Side-chain changes in a nanobody against a Kribbella DUF600 family protein

Target, a DUF600 family protein from Kribbella (possibly one domain of it): MLEQSSEQLTEIGAAMLRAAPPGWRLLRLSATGAAGMIGTDLEIDMGDGSTDVSNTIERAGRIACDLLRAEMYQPGKGTWYNASFIVDPDSRIEAEFDYDRRPFGEQATDDLLREDQEVYPRDNELLPDWHPTKALD

Starting nanobody, numbered sequentially along the chain: QVQLQESGGGLVQSGGSLRLSCAASRNDVKFDVMGWYRQAPGNQRELVASITSGGSTDYVDSVKGRFTISRDIAENTVYLQMNSLNPEDTAVYYCKGERDRGRITLIYWGKGTQVTVSS

Computed backbone of the complex, before any changes:
């Protein structure tokens, strides 16, 4: 059974299922966030072997991703920048979290990242080397 | 930059009423959704009420019939009228604004205002 801290994961999976067209075989959601900015892309493997990228999840699913970022915050350790969620036909959801790659496909601005560090602080040694607030040396 | 500022919190006796206000620092920044969340000590932040730019509202079951969300578009302000308060309503109340830009949502939080309901 799902733990109470996974209410947001349940909503993310539900939003992915609601976006799925008939004939889907695998749902893959990429989420990316910093501060109060959250973005998602949905990729759908179809039964005919094609990949559908024309659908997106509803706003409610993006909100659940943002709330999950907040829930996973640990003082000094921050929260994730990127996540991957996979839903199969048995409605099982798997999640993977990335703390190290610059969010928004490497396009996050330095100002957004500074704001994220204010909201979800990481200790300096846990910041990626590319981070604008990283103190080198 | 737009900031959200809550006001109207305080101490009130059970059965009493409070009206919360949340004003945006700029009138030219439009929100697709505004809402109120609350957080009691040791708990996660939970939705209380939300209102869309078109006026559609949503409420958590525990406040239906007691709380009313409204907004003043000209002043870029959202309100929460809280009636028939009970001690279970004690929490920090946070204002939230959302701007939806397709595959990206921009989310703004206020700093919170304390509501304490005494028995």
């Amino acid at each position: 059974m799902l733990e109470q801290s996974s209410e947001q994961l349940t909503e993310i999976g539900a939003a992915m299922l609601r976006a799925a067209p008939p004939g889907w075989r695998l749902l893959r959601l990429s989420a990316t966030g910093a501060a109060g900015m959250i973005g998602t892309d949905l990729e759908i493997d179809m039964g005919d072997g094609s990949t559908d990228v024309s659908n997106t999840i509803e706003r409610a699913g993006r909100i659940a991703c943002d709330l999950l970022r907040a829930e996973m915050y640990q003082p000094g350790k921050g929260t994730w920048y990127n996540a991957s969620f996979i839903v199969d036909p048995d409605s099982r959801i798997e999640a993977e979290f990335d703390y190290d790659r610059r969010p928004f496909g490497e396009q996050a601005t330095d100002d957004l990242l500074r704001e994220d560090q204010e909201v979800y602080p990481r200790d300096n040694e846990l910041l990626p080397d590319w981070h604008p607030t990283k103190a080198l040396d | 930059q737009v900031q959200l500022q809550e006001s109207g919190g305080g101490l009130v006796q059970s059965g009493g009423s409070l009206r919360l206000s949340c004003a945006a620092s700029r009138n030219d920044v439009k929100f697709d959704v505004m809402g109120w969340y609350r957080q009691a000590p040791g708990n996660q932040r939970e939705l209380v009420a939300s209102i869309t730019s078109g006026g559609s509202t949503d409420y958590v079951d525990s406040v239906k019939g007691r709380f009313t969300i409204s907004r003043d578009i000209a002043e870029n302000t959202v309100y929460l009228q809280m009636n028939s308060l009970n001690p279970e309503d004690t929490a920090v109340y946070y204002c939230k604004g959302e701007r939806d830009r397709g595959r990206i949502t921009l989310i703004y939080w206020g700093k919170g205002t304390q509501v304490t309901v005494s028995s």

All structures and binding effects here are model predictions, and experiments might show something different.

The binder was first modified through Glu98→Trp/Thr105→Ala, and its predicted affinity fell sharply. Both positions lie in CDR3. Glu98 had formed a salt bridge with target Arg59 and packed against Ile63 on the same helix. Thr105 had paired its backbone with target Ile38, in a strand, and hydrogen-bonded to Arg62. The changes removed a negative charge and a hydroxyl facing two arginines, a plausible cost, but the variant could not be placed reliably on the target. The starting design remained the running best.

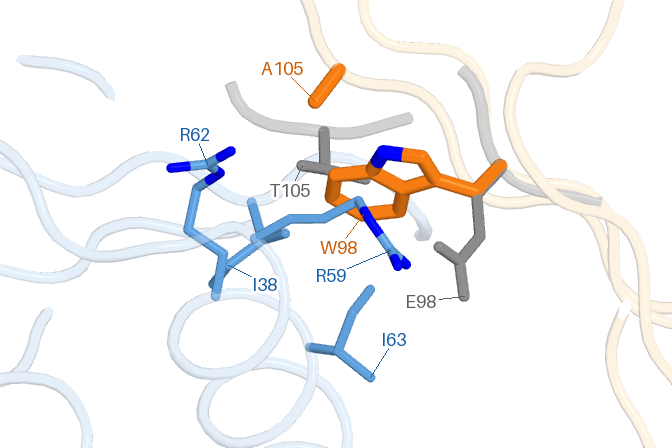
Glu98→Trp/Thr105→Ala laid onto the earlier pose, with old side chains gray, new ones orange, and target Ile38, Arg59, Arg62 and Ile63 blue. The close-ups each come from a single predicted structure, whose polar contacts are dashed; the text follows the consensus of the predictions, so the two can differ.

When Asp100→Thr/Gly102→Asn/Thr105→Val was applied, modelled binding weakened greatly. All three of these CDR3 residues had engaged target Arg62: Asp100 by a salt bridge, Gly102 through its backbone and Thr105 by a hydrogen bond. Threonine lacks aspartate's charge and valine lacks threonine's hydroxyl, so the arginine may have lost too many partners at once. No dependable complex emerged to check this.

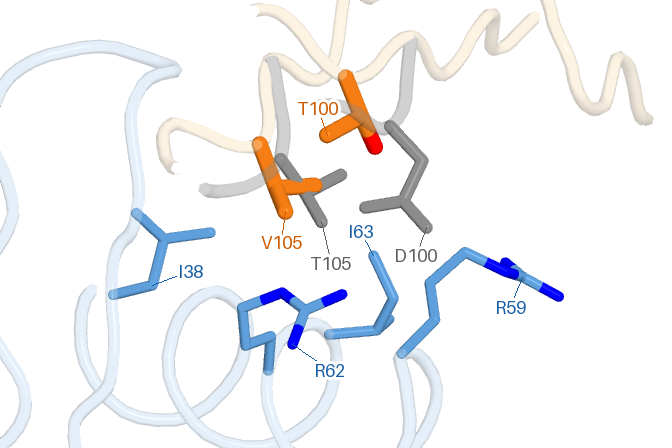
Asp100→Thr and Thr105→Val laid onto the earlier pose, near target Arg59 and Arg62.

Between the running best and the Thr52→Glu/Leu106→Phe variant, the better predicted binder was the variant. Position 52, in CDR2, made no consistent contact with either side chain. Phe106, in CDR3, lay against target Met37 as leucine had, and its broad ring may have suited the flexible, sulfur-containing side chain better. Elsewhere, binder Thr105 began packing on target Arg62, and framework Trp109 gained a hydrogen bond to target Asp66 and contact with Leu67. Neither change could be credited alone, and both were carried forward.

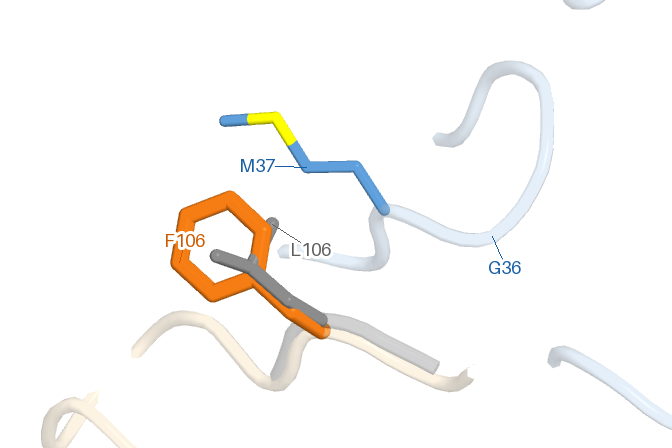
Leu106→Phe beside target Gly36 and Met37.

Lys96→Arg/Ile107→Val lowered the predicted affinity. Lys96, at the base of CDR3, had only grazed target Ile63, whereas arginine packed against it and formed a salt bridge with Asp66. Val107 kept the backbone hydrogen bond to target Gly36 and packed on Gly36 and Asp66, but the shorter side chain no longer reached Ile63. Binder Trp109 also lost its hydrogen bond to Asp66. The new salt bridge apparently did not make up for these losses, and the changes were dropped.

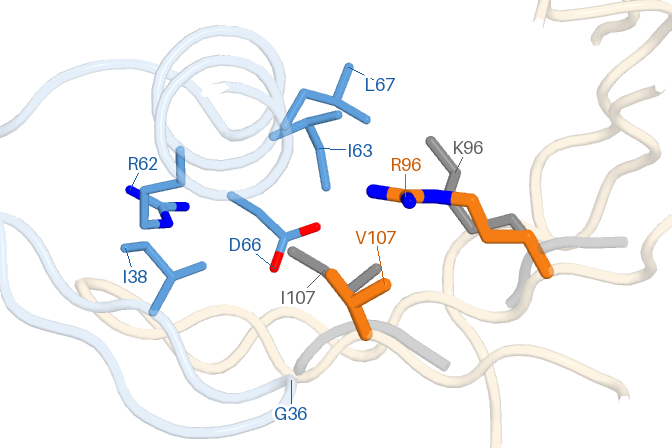
Lys96→Arg/Ile107→Val with target Gly36, Ile63 and Asp66.

With Ile104→Leu/Ile107→Leu applied, binding was expected to weaken severely. In CDR3, Ile104 had rested on target Met37, and Ile107 on Ile63 and Asp66. Leucine is as large and about as hydrophobic as isoleucine, but branches farther from the backbone and favors extended conformations less. That could matter in a segment paired with a target strand, although the modelled placement was too uncertain to show a cause.

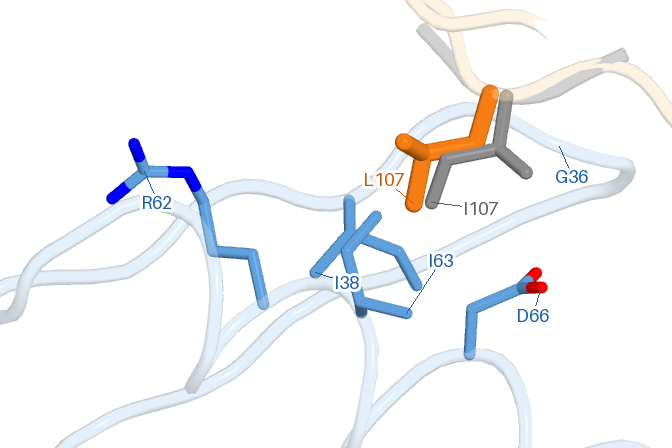
Ile107→Leu laid onto the earlier pose, near target Gly36, Ile63 and Asp66.

Of the running best and the Gly102→Ser/Arg103→Asp/Thr105→Ile variant, the running best was by far the stronger predicted binder. Arg103, in CDR3, had paired its backbone with target Thr40, formed a salt bridge with Asp41, hydrogen-bonded to the backbone of Ser54 and Asn55, and packed on Thr56. Aspartate would put a negative charge near Asp41, while Ile105 would offer no hydroxyl to target Arg62 and Ser102 could restrict the loop. Any of these might explain why no settled binding position was found.

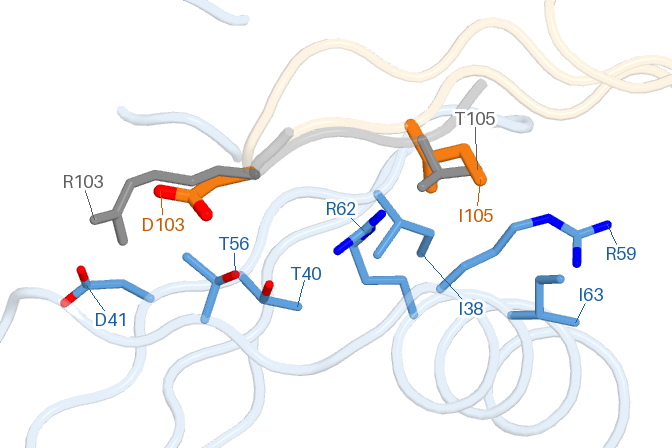
Arg103→Asp and Thr105→Ile with target Thr40, Asp41, Thr56 and Arg62.

The binder was next modified through Asp100→Gly/Ile104→Leu, and its computed affinity dropped steeply, leaving no credible complex. Glycine removed the side chain that had packed on target Arg59 and paired with Arg62, and probably loosened the loop. Leucine again replaced the isoleucine on target Met37. Both designs with Leu104 had fared badly, but each carried another change, so its share stayed unknown.

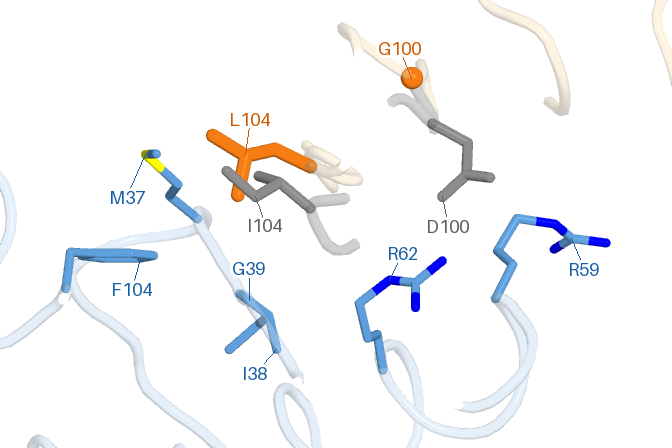
Asp100→Gly/Ile104→Leu laid onto the earlier pose, near target Met37, Arg59 and Arg62.

When Gly102→Ile/Arg103→Pro/Phe106→Pro was introduced, predicted binding became far weaker and the binder's position uncertain. Proline has no backbone NH and fits poorly within paired strands. Here it replaced both the residue paired with target Thr40 and the ring on Met37, while a bulky isoleucine replaced the glycine bonded to target Arg62. The loop had probably lost the shape needed to run alongside the target's strand.

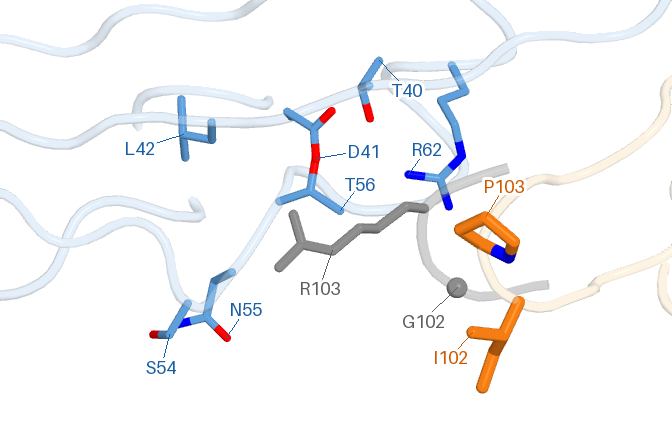
Gly102→Ile and Arg103→Pro laid onto the earlier pose, near target Thr40, Asp41 and Arg62.

Set against the Arg103→Lys/Ile104→Gly/Phe106→Leu variant, the running best was predicted to bind much better. Lysine kept the charge that had faced target Asp41, but lacks the guanidinium group that lets arginine donate hydrogen bonds in several directions. Gly104 and Leu106 both reduced the hydrophobic surface offered to target Met37. The variant had no well-defined placement, and since Leu106 had been tolerated in the starting design, the other two changes were the likelier causes.

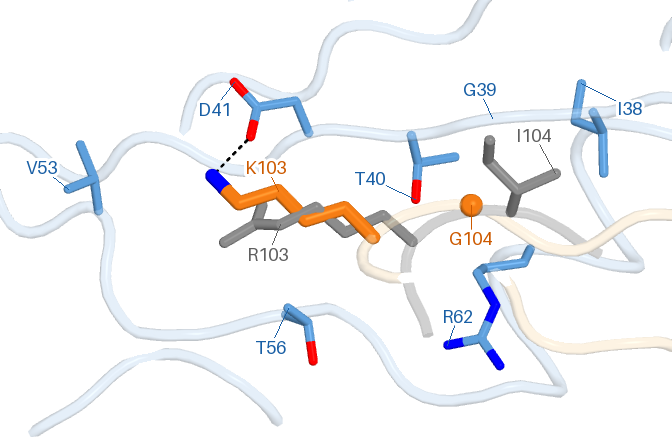
Arg103→Lys and Ile104→Gly with target Thr40, Asp41 and Thr56.

Glu52→Gln/Glu98→Asp/Asp100→Tyr greatly reduced the modelled affinity. Glu52 had held no lasting contact, but Glu98 and Asp100 had formed salt bridges with target Arg59 and Arg62. The changes removed two negative charges and shortened the reach of another, which plausibly left this basic patch poorly matched. The new contacts could not be determined.

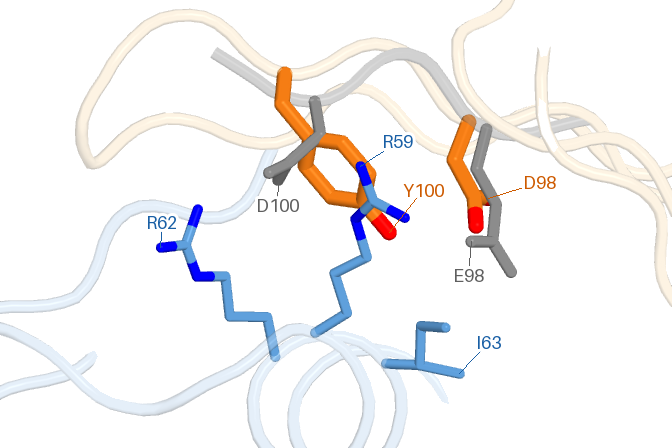
Glu98→Asp and Asp100→Tyr with target Arg59, Arg62 and Ile63.

Once Ile104→Arg/Phe106→Tyr was applied, binding was expected to be much weaker. Both original side chains had packed on target Met37, and the replacements brought a charge and a hydroxyl to that nonpolar contact. The added polarity may have been the cost, though there was no trustworthy complex to inspect.

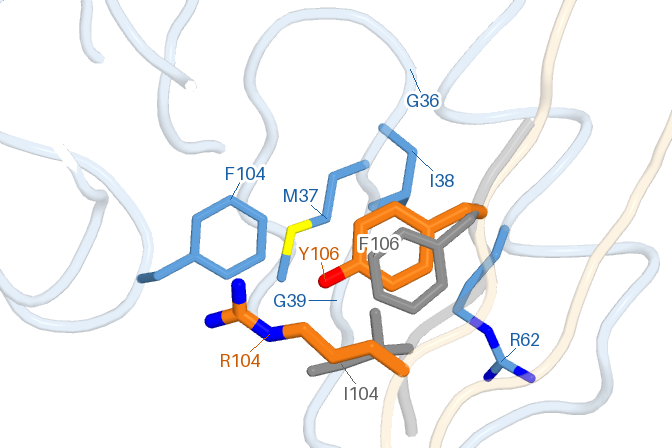
Ile104→Arg/Phe106→Tyr laid onto the earlier pose, near target Gly36, Met37 and Ile38.

Of the running best and the Thr105→Ser/Ile107→Phe variant, the predictions favored the variant. Ser105 kept threonine's backbone pairing with target Ile38, along with its hydrogen bond and packing with Arg62. Phe107 kept the backbone bond to target Gly36 and the packing on Ile63 and Asp66, and also reached Ile38 and Arg62. The ring seemed to fill the space between strand and helix more fully, perhaps helped by the smaller serine nearby. Framework Gln44 gained contact with target Glu7, while binder Asp100 lost its salt bridge to Arg62. Both changes entered the running best.

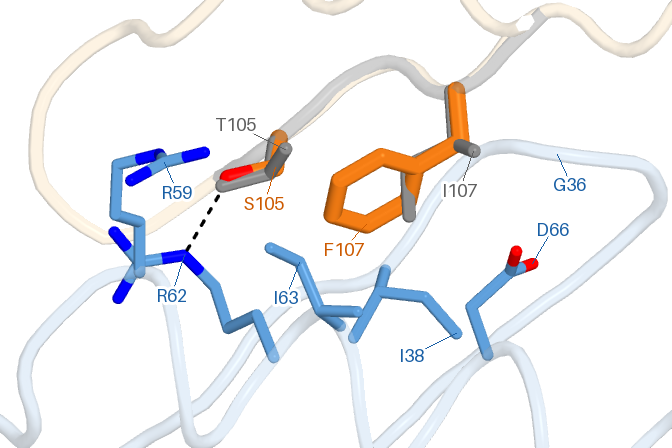
Thr105→Ser/Ile107→Phe with target Ile38, Arg62, Ile63 and Asp66.

The binder was then modified through Arg103→Asn/Ser105→Tyr, and its predicted affinity fell heavily. Asparagine is shorter than arginine and neutral, so it could not replace the salt bridge to target Asp41. Tyrosine has a hydroxyl, but holds it far beyond where serine's had met target Arg62, and its ring may have crowded the site. The variant could not be positioned with any certainty.

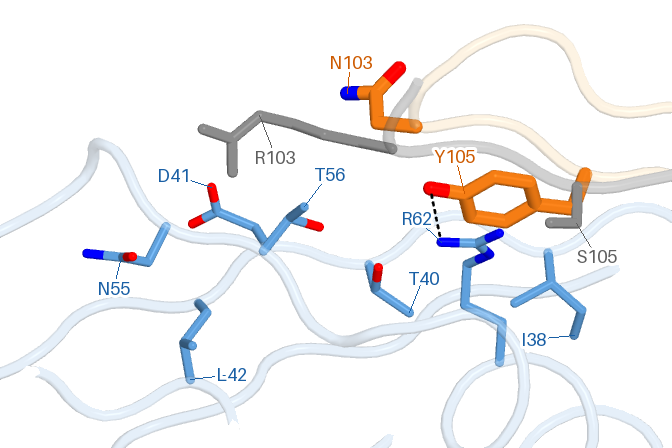
Arg103→Asn/Ser105→Tyr with target Ile38, Thr40, Asp41 and Arg62.

When Phe106→Glu/Phe107→Tyr was applied, modelled binding weakened greatly. Glu106 still lay on target Met37, and Tyr107 kept all of phenylalanine's partners. Binder Ser105 stopped packing on target Arg62, but Asp100 regained its salt bridge there, and binder Ile104 touched target Phe104. These shifts hardly explained so large a drop. A charge against methionine, or a hydroxyl in a largely nonpolar space, may have been costly to strip of water.

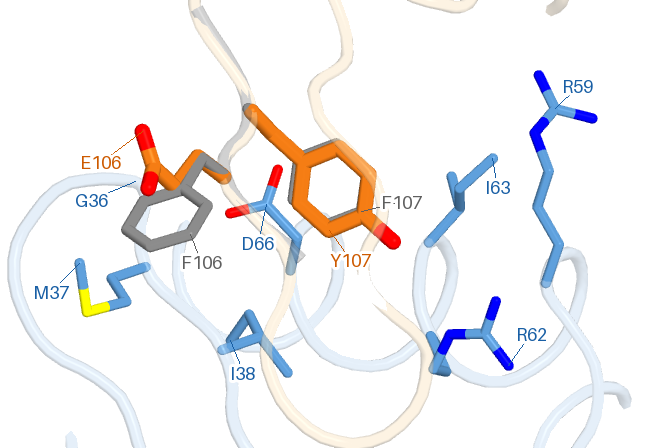
Phe106→Glu/Phe107→Tyr with target Met37, Ile38, Ile63 and Asp66.

Between the running best and the Glu98→Trp/Phe106→Gln variant, the running best was much the better predicted binder. Trp98 packed on target Arg59 and Ile63 but gave up the salt bridge, and Gln106 met target Met37 with a polar side chain. Binder Lys96 and Asp100 gained salt bridges to target Asp66 and Arg62, while Gly102 lost its bond to Arg62 and Gln44 its contact with Glu7. New ion pairs again did not rescue a design, suggesting that the acid at 98, the hydrophobic residue at 106, or both mattered more.

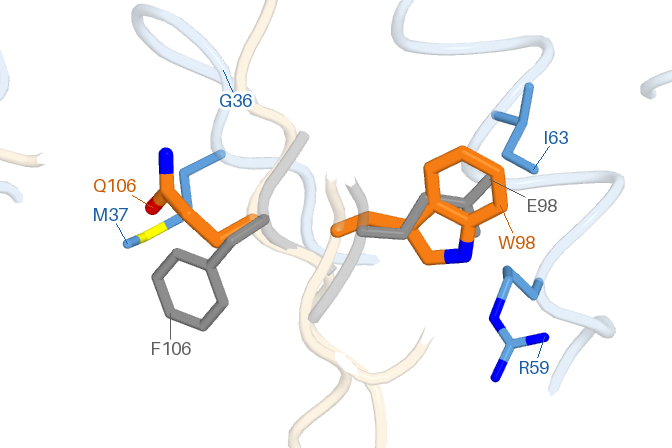
Glu98→Trp/Phe106→Gln with target Met37, Arg59 and Ile63.

Ser105→Gln/Phe107→Thr cut the computed affinity sharply, and no convincing placement remained. Glutamine can hydrogen-bond but is much longer than the serine that had sat against target Arg62. Threonine was probably too small and polar to replace a ring spanning target Ile38, Arg62, Ile63 and Asp66.

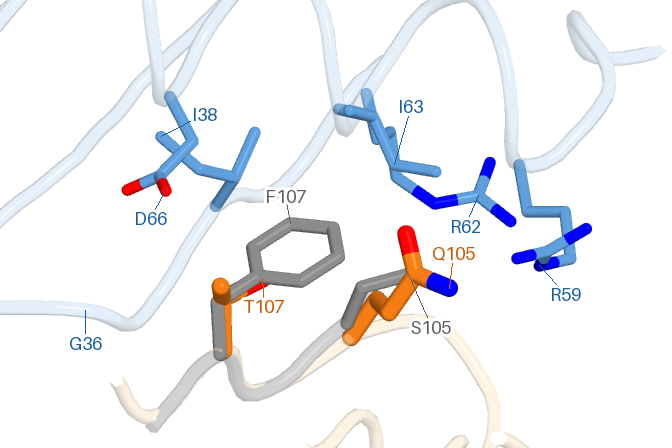
Ser105→Gln/Phe107→Thr laid onto the earlier pose, near target Ile38, Arg62, Ile63 and Asp66.

With Asp32→Val/Val33→Ala/Arg101→Phe applied, binding was expected to strengthen. In CDR1, Val32 packed on target Arg59, where aspartate had made no stable contact, and Ala33 only brushed that arginine, as valine had. Position 101, in CDR3, had no regular partner before or after. Binder Glu52 now formed a salt bridge with target Arg59, Asp100 regained its bridge to Arg62, and framework Tyr37 packed on target Leu67, while Gln44 left Glu7. The changes may have let the binder close more snugly around Arg59, though their separate effects were unknown. All three were kept.

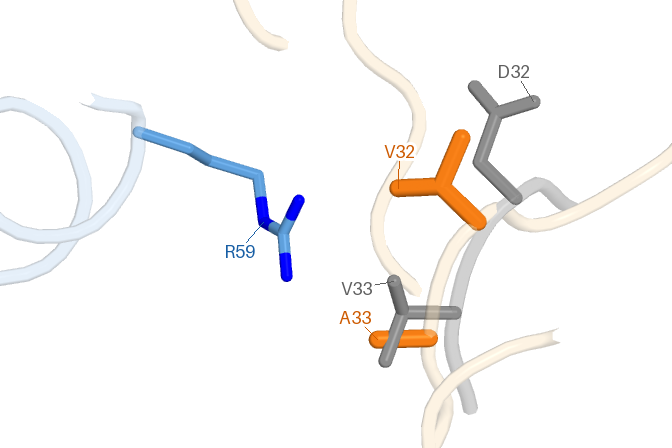
Asp32→Val and Val33→Ala beside target Arg59.

That design was the best overall. It carried Asp32→Val/Val33→Ala/Thr52→Glu/Arg101→Phe/Thr105→Ser/Leu106→Phe/Ile107→Phe, had a confidently modelled interface, and was predicted to bind far better than the start.

Final nanobody: QVQLQESGGGLVQSGGSLRLSCAASRNDVKFVAMGWYRQAPGNQRELVASIESGGSTDYVDSVKGRFTISRDIAENTVYLQMNSLNPEDTAVYYCKGERDFGRISFFYWGKGTQVTVSS

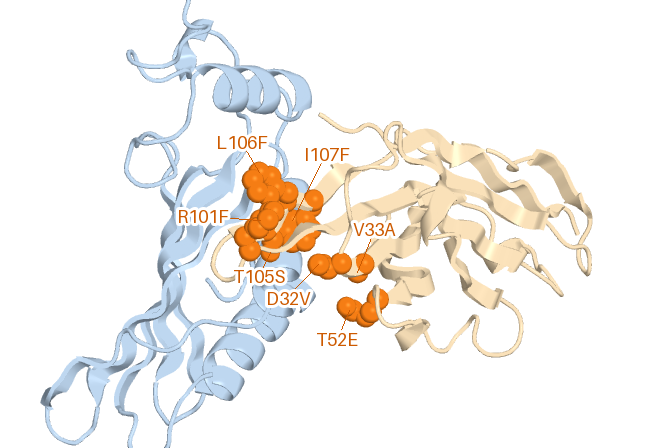
The whole final complex, with the target pale blue, the binder pale orange and side chains that differ from the start as orange spheres.

For this target, the predictions favored a CDR3 running alongside the strand, with the backbones of binder residues 103, 105 and 107 bonded to target Thr40, Ile38 and Gly36. They favored arginine at 103 for target Asp41, hydrophobic Ile104 and Phe106 on target Met37, and phenylalanine at 107 between target Ile38 and the helix. On that helix, Arg59 was best met by binder Glu98, Glu52 and Val32, and Arg62 by Asp100, the Gly102 backbone and a small hydroxyl-bearing residue at 105. Framework Tyr37, Trp109 and Gln44 extended the interface to target Asp66, Leu67 and Glu71.

The predictions disfavored designs with proline in the paired segment, polar or charged residues against target Met37, a bulky or nonpolar residue at 105, a smaller one at 107, or a replacement for binder Glu98, Asp100, Gly102, Arg103 or Ile104. Every design combined changes, so these preferences are inferred from combinations rather than established one position at a time.